# Substitutions in an antibody Fv against the molybdopterin synthase sulfur carrier subunit

A tryptophan on a β-strand marked the binding site on the target, the molybdopterin synthase sulfur carrier subunit. The site also included a helix bearing a lysine, an acidic loop and a C-terminal tail with a phenylalanine. All structures and binding changes described here were predicted by computation rather than observed.

Target sequence: MPKVTVRYWAAAKAAAGVAEEPYDADTLADALAAVRARHPGELTRVLQRCSFLVDGDPVGTRAHETVRLAEGGTVEVLPPFAGG

Starting Fv: VH: QVQLQESGPGLVKPSQTLSLTCSFSGFSVSDKTSVVGWIRQPSGKGLEWLAYIINRVLLYYNPSLKSRLTISKDTSKNQVSLKITSVTAADTAVYFCARAHELLFEYWGQGTLVTVSS VL: DIQMTQSTSSLSASVGDRVTITCRASQRIGKELAWYQQKPGKAVKLLIYYADKLQSGVPSRFSGSGSGTDYTLTISSLQQEDFATYFCQQGLDASITFGQGTKLEIK

Predicted structure:
């Protein structure tokens, strides 16, 4: 499984209590499931509203199980749109 | 060394479109996680966030102004631009651009005064 | 929106004084808070990020503290160049907001 770094911004960082964490995961869905398992409280709630970048590319509306992760890659956990 | 500089028209008539440009040195706006934003300050008043842009396609606007604002990035010129349509005297302010680390503004330009007057 | 309140709009102080400026958020912001210094004709300068971390190049006489809703900026020994306006800013949500500012004036 690729080793990736999950980086938290704003409310996600406040809820995680750390700026970033390593995970081993093949897909975005697997990484986010691992994040929810480690952080079952507030971060799990915050994640429902977050946007994501994978290696700097927006995930958009793609199903998270179809988004593959690369070894040494990053997942940025971003705040939701203020207007949307 | 990171530097930002605003460029604007100085004077704009009511109902016109205000166009601002932020030019950068010491970093590239093509960086996929760079955040660049615009903040304004009317004379004697506080700071008001207007917009920021991440990765050319993630655009965030102040909800109270959203219908009038357009932020865009030009990677070939290493610039970020802001347009404000249908300006009034209430849009008279010093306009700043800034680069953020996430949502905390690390580096600011000096600001450019824009006056909206007949 | 998260409202940021700086209850003091201006302070008078002398060189060498210890100065404390406060900022209160309308909800808990998890230390997602910055302090800025503004002088006329100059770029706004980031002083403190994550409530208590000193930005590179900022003198060590500046410090930040706080958690939850209440945050402070402290200048341990005021210098002539420190007379300016100071703003707090929350970065907890996408709708960024600032405090009204506290102007620090020479006594």
């Amino acid at each position: 499984m690729p080793k990736v770094t999950v980086r938290y911004w704003a409310a996600a960082k406040a809820a995680a209590g750390v700026a970033e964490e390593p995970y081993d995961a093949d897909t975005l869905a697997d990484a986010l499931a691992a994040v929810r398992a480690r952080h079952p409280g507030e971060l799990t709630r915050v994640l429902q509203r977050c946007s994501f970048l994978v290696d700097g590319d927006p995930v958009g509306t793609r199903a998270h199980e179809t988004v593959r992760l690369a070894e040494g890659g990053t997942v940025e956990v971003l705040p939701p749109f203020a207007g949307g | 060394q990171v530097q930002l500089q605003e460029s604007g028209p100085g004077l704009v008539k009511p109902s016109q479109t205000l166009s601002l440009t932020c030019s950068f040195s010491g970093f590239s706006v093509s960086d996929k996680t760079s955040v660049v934003g615009w903040i304004r300050q009317p004379s004697g008043k506080g700071l008001e966030w207007l917009a920021y842009i991440i990765n050319r396609v993630l655009l965030y606007y102040n909800p109270s102004l959203k219908s009038r604002l357009t932020i865009s990035k030009d990677t070939s010129k290493n610039q970020v631009s802001l347009k404000i349509t249908s300006v009034t005297a209430a849009d008279t302010a010093v306009y700043f651009c800034a680069r953020a680390h996430e949502l905390l503004f690390e580096y600011w330009g000096q600001g450019t005064l824009v006056t909206v007057s007949s | 929106d998260i409202q940021m309140t700086q209850s003091t709009s201006s302070l008078s102080a002398s060189v060498g004084d210890r100065v404390t400026i406060t900022c209160r958020a309308s909800q808990r912001i998890g230390k997602e808070l910055a302090w800025y210094q503004q002088k006329p004709g100059k770029a706004v300068k980031l002083l403190i990020y994550y409530a208590d971390k000193l930005q590179s190049g900022v003198p060590s006489r500046f410090s930040g503290s706080g958690s939850g809703t209440d945050y402070t900026l402290t200048i341990s020994s005021l210098q002539q160049e420190d007379f300016a306006t100071y703003f707090c800013q929350q970065g907890l949500d996408a709708s960024i907001t600032f405090g009204q500012g506290t102007k620090l004036e020479i006594k």

Binder residues are labelled HC (heavy chain) or LC (light chain) and numbered sequentially along each chain; unlabelled residues belong to the target. Each mutant was compared with the parent sequence, meaning the best design up to that point.

## 1. HC position 33 and LC position 94

This mutant combined T to R at HC position 33 with A to F at LC position 94. The threonine had rested against E76, and the alanine had only grazed P79 and P80. The pair was predicted to leave the binder less able to bind, and was dropped.

The pose shifted. LC F94 contacted W9, L78, P79 and F81, but HC R33 lay near the like-charged R7, and hydrogen bonds from HC Y60 and LC Y50 were lost. Charge repulsion was a plausible cause, although the substitutions were not separated.

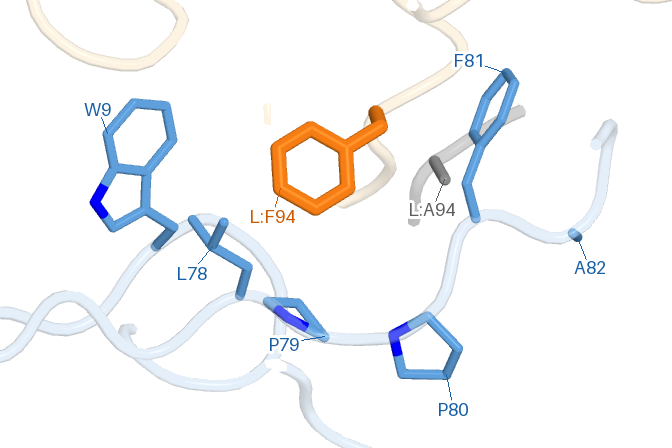
A to F at LC position 94 near W9, L78, P79 and F81, with the old side chain gray, the new one orange and target residues blue. These views use one predicted model apiece and draw its polar contacts as dashes; the description keeps to bonds found in a majority of the models.

## 2. HC position 32 and LC position 32

K to R at HC position 32 accompanied E to I at LC position 32. The lysine had touched G56 and formed a salt bridge with D57; the glutamate had touched A10 and paired with K13. Carrying both substitutions, the binder was computed to bind worse than the parent sequence, which was kept.

In a shifted pose, HC R32 lay against D55 and G56, and LC I32 against A10 and A14. Both salt bridges were gone, and the new packing probably could not compensate.

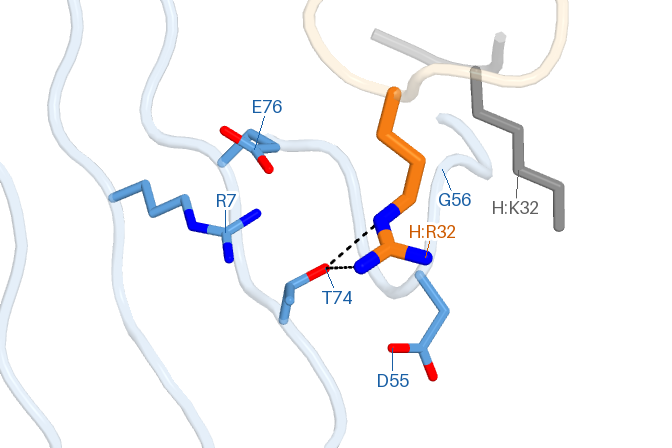
K to R at HC position 32 near D55 and G56, with the old binder laid onto the new pose.

## 3. LC position 93

D to V at LC position 93 replaced a CDR-L3 aspartate that had no stable contact with the target. The mutant gained predicted affinity and became the parent sequence.

LC V93 packed against F81 and A82, and HC W49 and HC P63 also met F81. A small nonpolar side chain likely suited this hydrophobic tail better than a carboxylate, outweighing the loss of hydrogen bonds to P79 and K13.

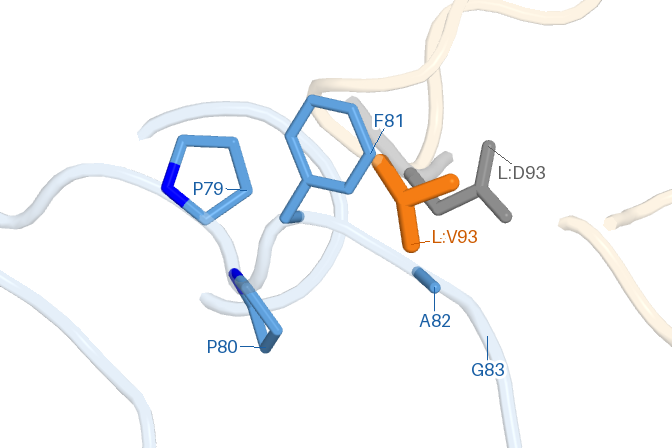
D to V at LC position 93, with the tail from P79 to G83.

## 4. HC position 61

Y to F at HC position 61 removed the hydroxyl from a residue that only brushed F81. The substitution was predicted to leave the binder just as able to bind, and was not adopted. The phenylalanine was equally peripheral, suggesting that the hydroxyl had contributed little.

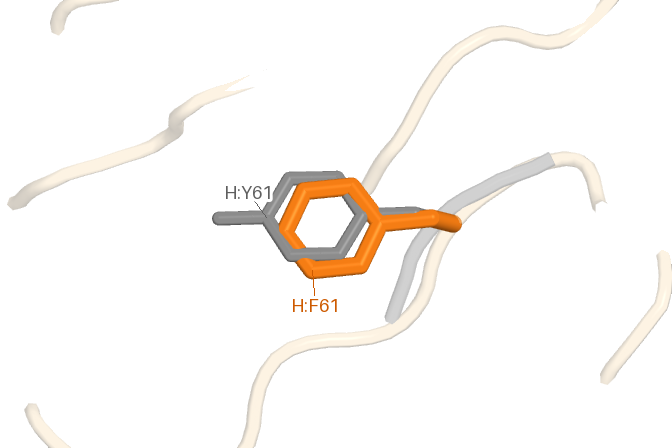
Y to F at HC position 61, with no target residue close enough to be drawn.

## 5. HC position 102

E to Y at HC position 102 altered a CDR-H3 glutamate that lay against W9, hydrogen-bonded to the A10 backbone and formed a salt bridge with K13. With tyrosine, the binder was modelled as binding far worse than the parent sequence, and the mutant was discarded.

No reliable pose emerged. Loss of the negative charge, the bulk of the ring or both may have been responsible.

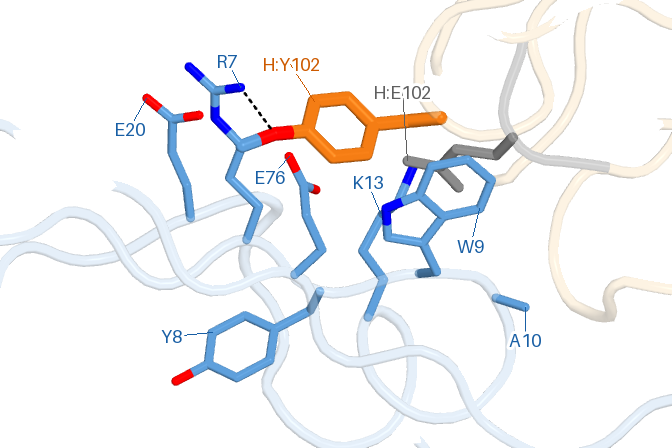
E to Y at HC position 102, with R7, W9, A10 and K13.

## 6. HC position 102

E to L at HC position 102 exchanged the same glutamate, the partner of W9, A10 and K13, for a nonpolar residue of similar size. The mutant suffered a large loss of predicted affinity and was set aside.

Again the binder could not be placed with confidence. Because leucine is smaller than tyrosine, the missing carboxylate appeared a better explanation for both results than crowding.

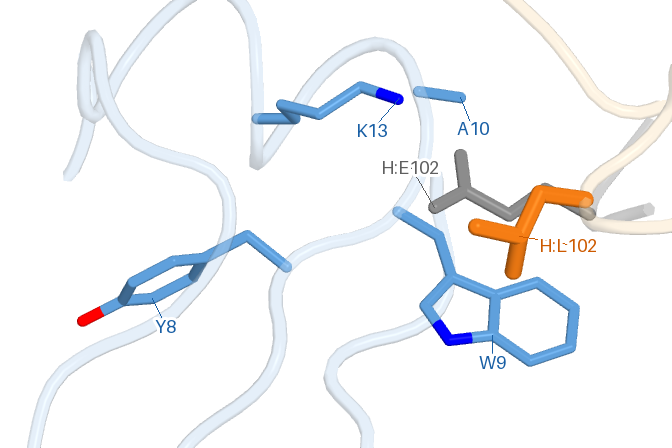
E to L at HC position 102 near W9, A10 and K13, with the mutant laid onto the earlier pose.

## 7. LC position 93

V to S at LC position 93 put a small polar residue where valine had covered F81 and A82. This was expected to leave the binder less able to bind, so valine stayed.

Serine made no lasting contact, HC W49 and HC P63 left F81, and HC E102 lost its hydrogen bond to A10. As neither serine nor aspartate engaged the tail, the position seemed to need nonpolar surface rather than simply an absence of charge.

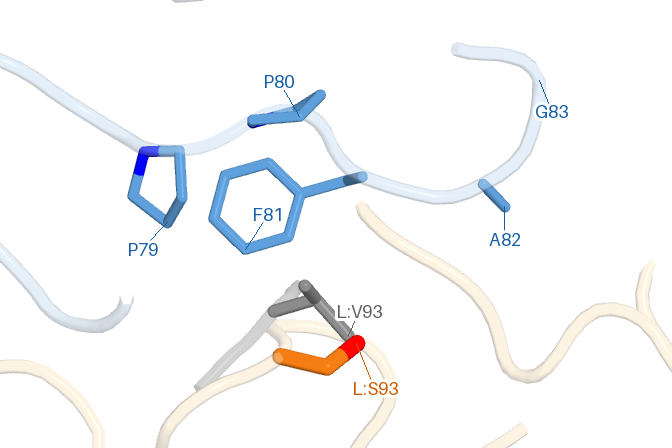
V to S at LC position 93, with P80, F81 and A82.

## 8. HC position 60

Y to L at HC position 60 replaced a CDR-H2 ring that leaned on F81. Carrying leucine, the binder was predicted to bind worse than the parent sequence, and tyrosine was retained.

Leucine still reached F81, but HC N55 and HC L58 both lost contact with P58. The broader aromatic side chain may have fitted F81 better and helped position the rest of the loop.

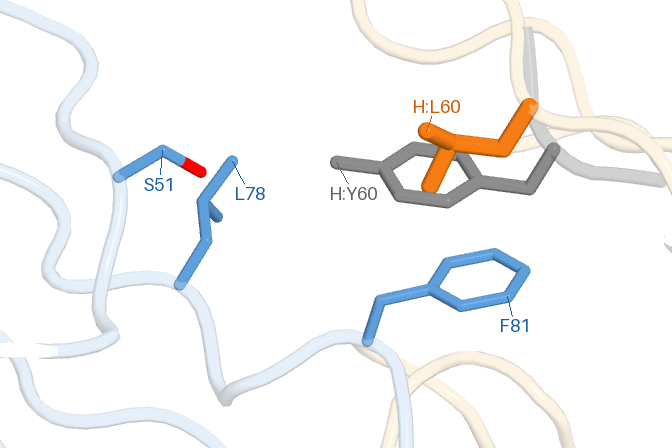
Y to L at HC position 60, with S51, L78 and F81.

## 9. HC position 102

E to D at HC position 102 shortened the acidic side chain that met W9, A10 and K13. The mutant kept about the same predicted affinity, and the parent sequence stood.

Aspartate preserved the packing, the hydrogen bond and the salt bridge. Set beside tyrosine and leucine, this suggested that the carboxylate mattered more than its exact reach.

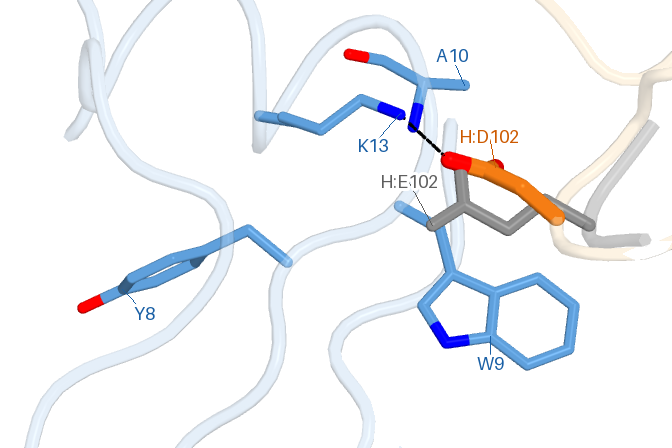
E to D at HC position 102, with Y8, W9, A10 and K13.

## 10. LC position 92

L to N at LC position 92 changed a leucine that touched A11 and shared a main-chain hydrogen bond with it. In the model, the substitution left the binder about as able to bind, and it was not carried forward.

Asparagine maintained both interactions. A bond between backbones needs no particular side chain, which may explain the tolerance for a neutral polar residue.

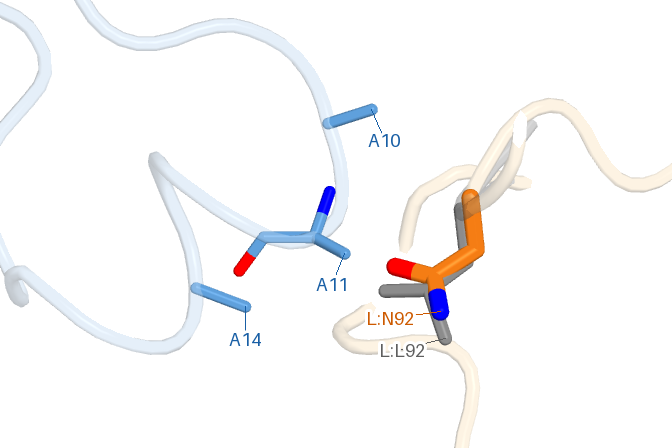
L to N at LC position 92, with A10, A11 and A14.

## 11. LC position 92

L to Y at LC position 92 placed an aromatic ring where leucine had contacted A11. With this substitution, the binder was computed to bind better than the parent sequence, and it took over that role.

LC Y92 kept both interactions with A11 and extended to A14, while HC L103 gained a contact with P79. The small alanine side chains probably left room for a flat ring to lie along the helix.

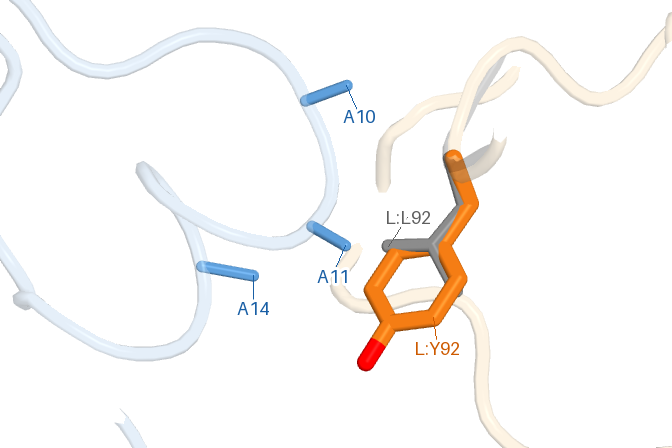
L to Y at LC position 92, with A10, A11 and A14.

## 12. LC position 92

Y to E at LC position 92 introduced a negative charge where tyrosine had spanned A11 and A14. Predicted affinity fell sharply, and tyrosine was kept.

Glutamate retained the hydrogen bond and packing with A11 but did not reach A14. That alone seemed insufficient to explain so large a drop, since leucine and asparagine had also lacked the A14 contact. The cost of holding a charge against nonpolar alanines, or repulsion from LC E32, may have contributed.

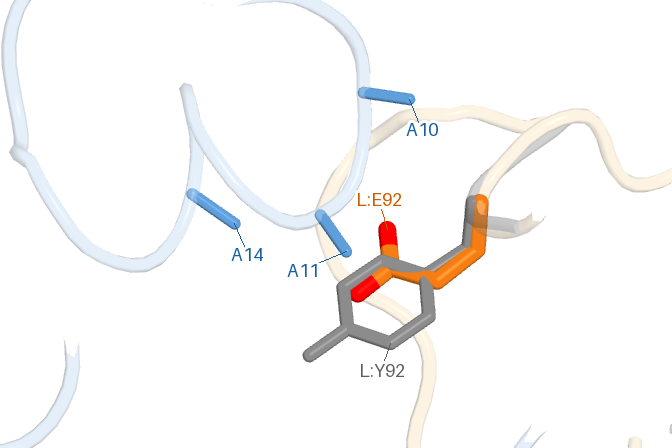
Y to E at LC position 92, with A10, A11 and A14.

## 13. HC position 55

N to G at HC position 55 removed a CDR-H2 side chain that hydrogen-bonded to the G56 backbone. The substitution was predicted to leave the binder better able to bind, and it entered the parent sequence.

Glycine made no persistent contact, but its neighbour HC R56 formed a salt bridge with D57, while HC K32 lost its own. LC Y92 also lost contact with A14. The backbone freedom of glycine may have let the loop present its arginine to the acidic patch.

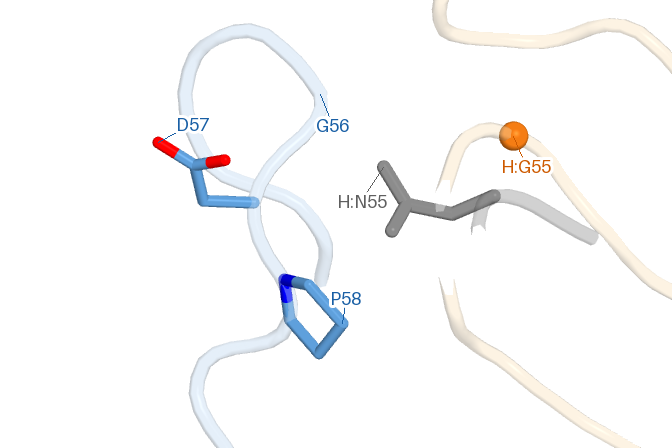
N to G at HC position 55, with G56, D57 and P58.

## 14. HC position 102

E to D at HC position 102 was repeated in the updated parent sequence, where glutamate still engaged W9, A10 and K13. Carrying aspartate, the binder was expected to bind like the parent sequence, so glutamate remained.

All three interactions persisted, and LC Y50 additionally touched K13. Either acid apparently met the needs of this position.

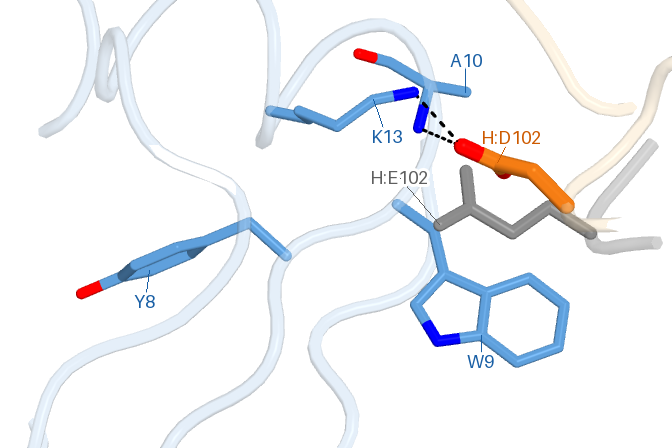
E to D at HC position 102, beside W9, A10 and K13.

## 15. HC position 32

K to R at HC position 32 was made alone, at a lysine that now touched only G56. The mutant held its modelled affinity and was not adopted.

Arginine kept that contact and added a hydrogen bond to the D55 backbone, without evident benefit. This pointed toward the loss of LC E32 as the liability in mutant 2, although HC K32 had still had a salt bridge to lose in that earlier background.

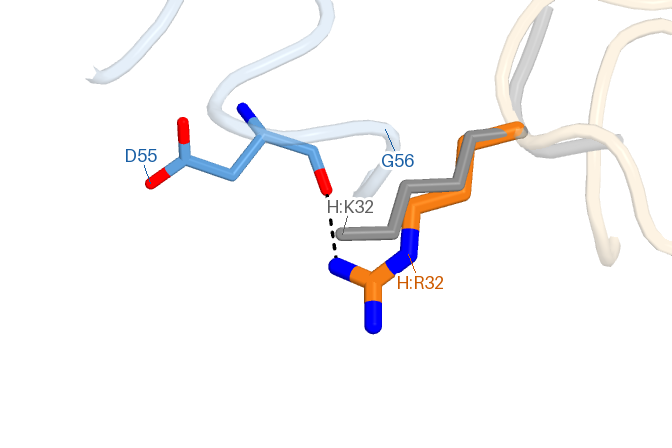
K to R at HC position 32, with D55 and G56.

## 16. LC position 94

A to F at LC position 94 was also made alone. By now the alanine packed against F81 and shared a main-chain hydrogen bond with P80. Predicted affinity was essentially unchanged, and alanine stayed.

Phenylalanine added contacts with L78 and P79 and a backbone hydrogen bond with F81, but HC L103 lost P79, so the ring may have partly traded one contact for another. The result cast suspicion on HC R33 in mutant 1, though the parent sequences differed.

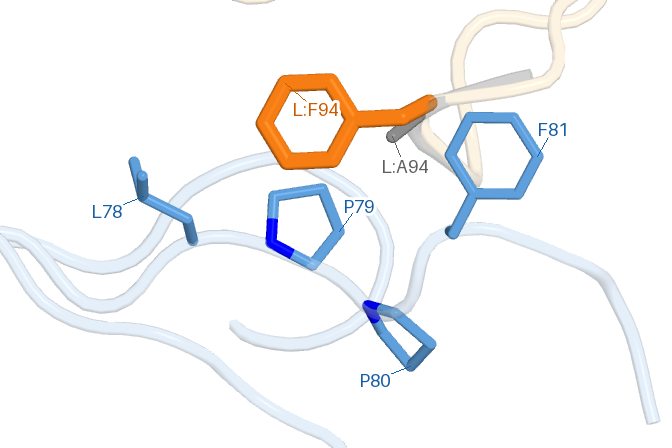
A to F at LC position 94, with L78, P79, P80 and F81.

## 17. HC positions 57 and 105

V to G at HC position 57 was combined with F to I at HC position 105. The valine had rested on P58, whereas the phenylalanine had no consistent target contact. Carrying both, the binder was predicted to bind better than the parent sequence, and both were kept.

HC G57 only skimmed P58, and HC I105 did not engage the target. HC R56 gained hydrogen bonds to the backbones of D55 and G56, and HC K32 reached D55, while HC E102 lost its bond to A10. A second glycine may have let CDR-H2 settle against the acidic loop, but an indirect effect of HC I105 could not be excluded.

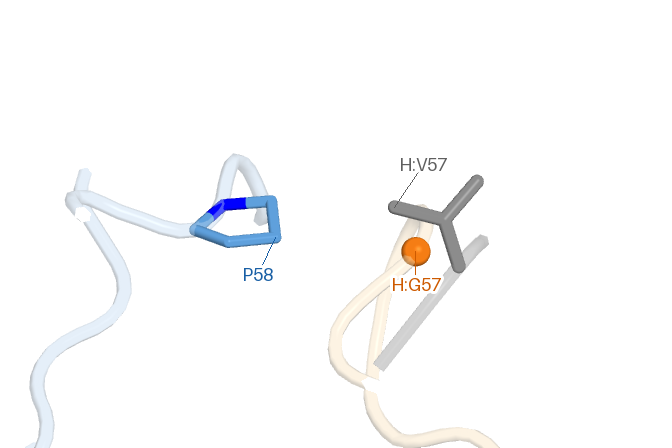
V to G at HC position 57, with P58.

## The resulting design and the preferences of the target

Mutant 17 was the best design overall, with a confidently modelled interface and far better predicted binding than the starting Fv. It differed from the start in carrying HC G55, HC G57, HC I105, LC Y92 and LC V93.

Final Fv: VH: QVQLQESGPGLVKPSQTLSLTCSFSGFSVSDKTSVVGWIRQPSGKGLEWLAYIIGRGLLYYNPSLKSRLTISKDTSKNQVSLKITSVTAADTAVYFCARAHELLIEYWGQGTLVTVSS VL: DIQMTQSTSSLSASVGDRVTITCRASQRIGKELAWYQQKPGKAVKLLIYYADKLQSGVPSRFSGSGSGTDYTLTISSLQQEDFATYFCQQGYVASITFGQGTKLEIK

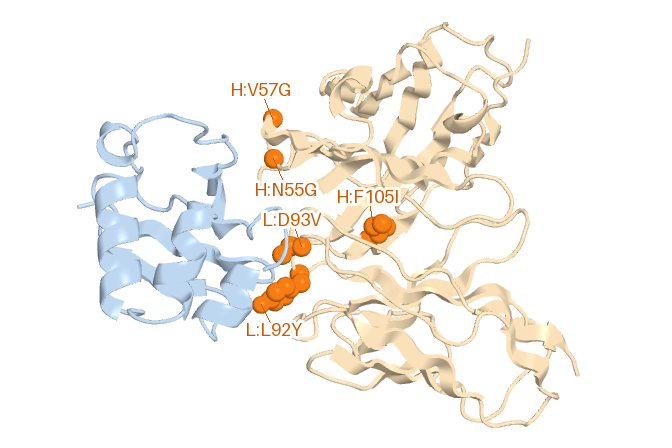
The whole final complex, with the target pale blue, the binder pale orange and side chains that differ from the start as orange spheres.

Around W9, the predictions favored an acid at HC position 102, either glutamate or aspartate, paired with K13. In the final model HC E102 also paired with R7, LC E32 made a second salt bridge to K13, and HC T33, HC V35 and HC I54 packed against the tryptophan.

At the tail, they favored nonpolar surface around F81, notably valine at LC position 93 and tyrosine over leucine at HC position 60. Beside A11, tyrosine was the preferred residue at LC position 92. At the acidic loop, they favored glycine at HC position 55, and possibly at HC position 57, with HC R56 facing D57.

The predictions argued most strongly against removing the carboxylate at HC position 102 or adding one at LC position 92. They also disfavored aspartate and serine at LC position 93 and, less certainly, a positive charge near R7 at HC position 33 or the loss of LC E32. Additional contacts alone, as at HC position 32 and LC position 94, did not ensure better predicted binding.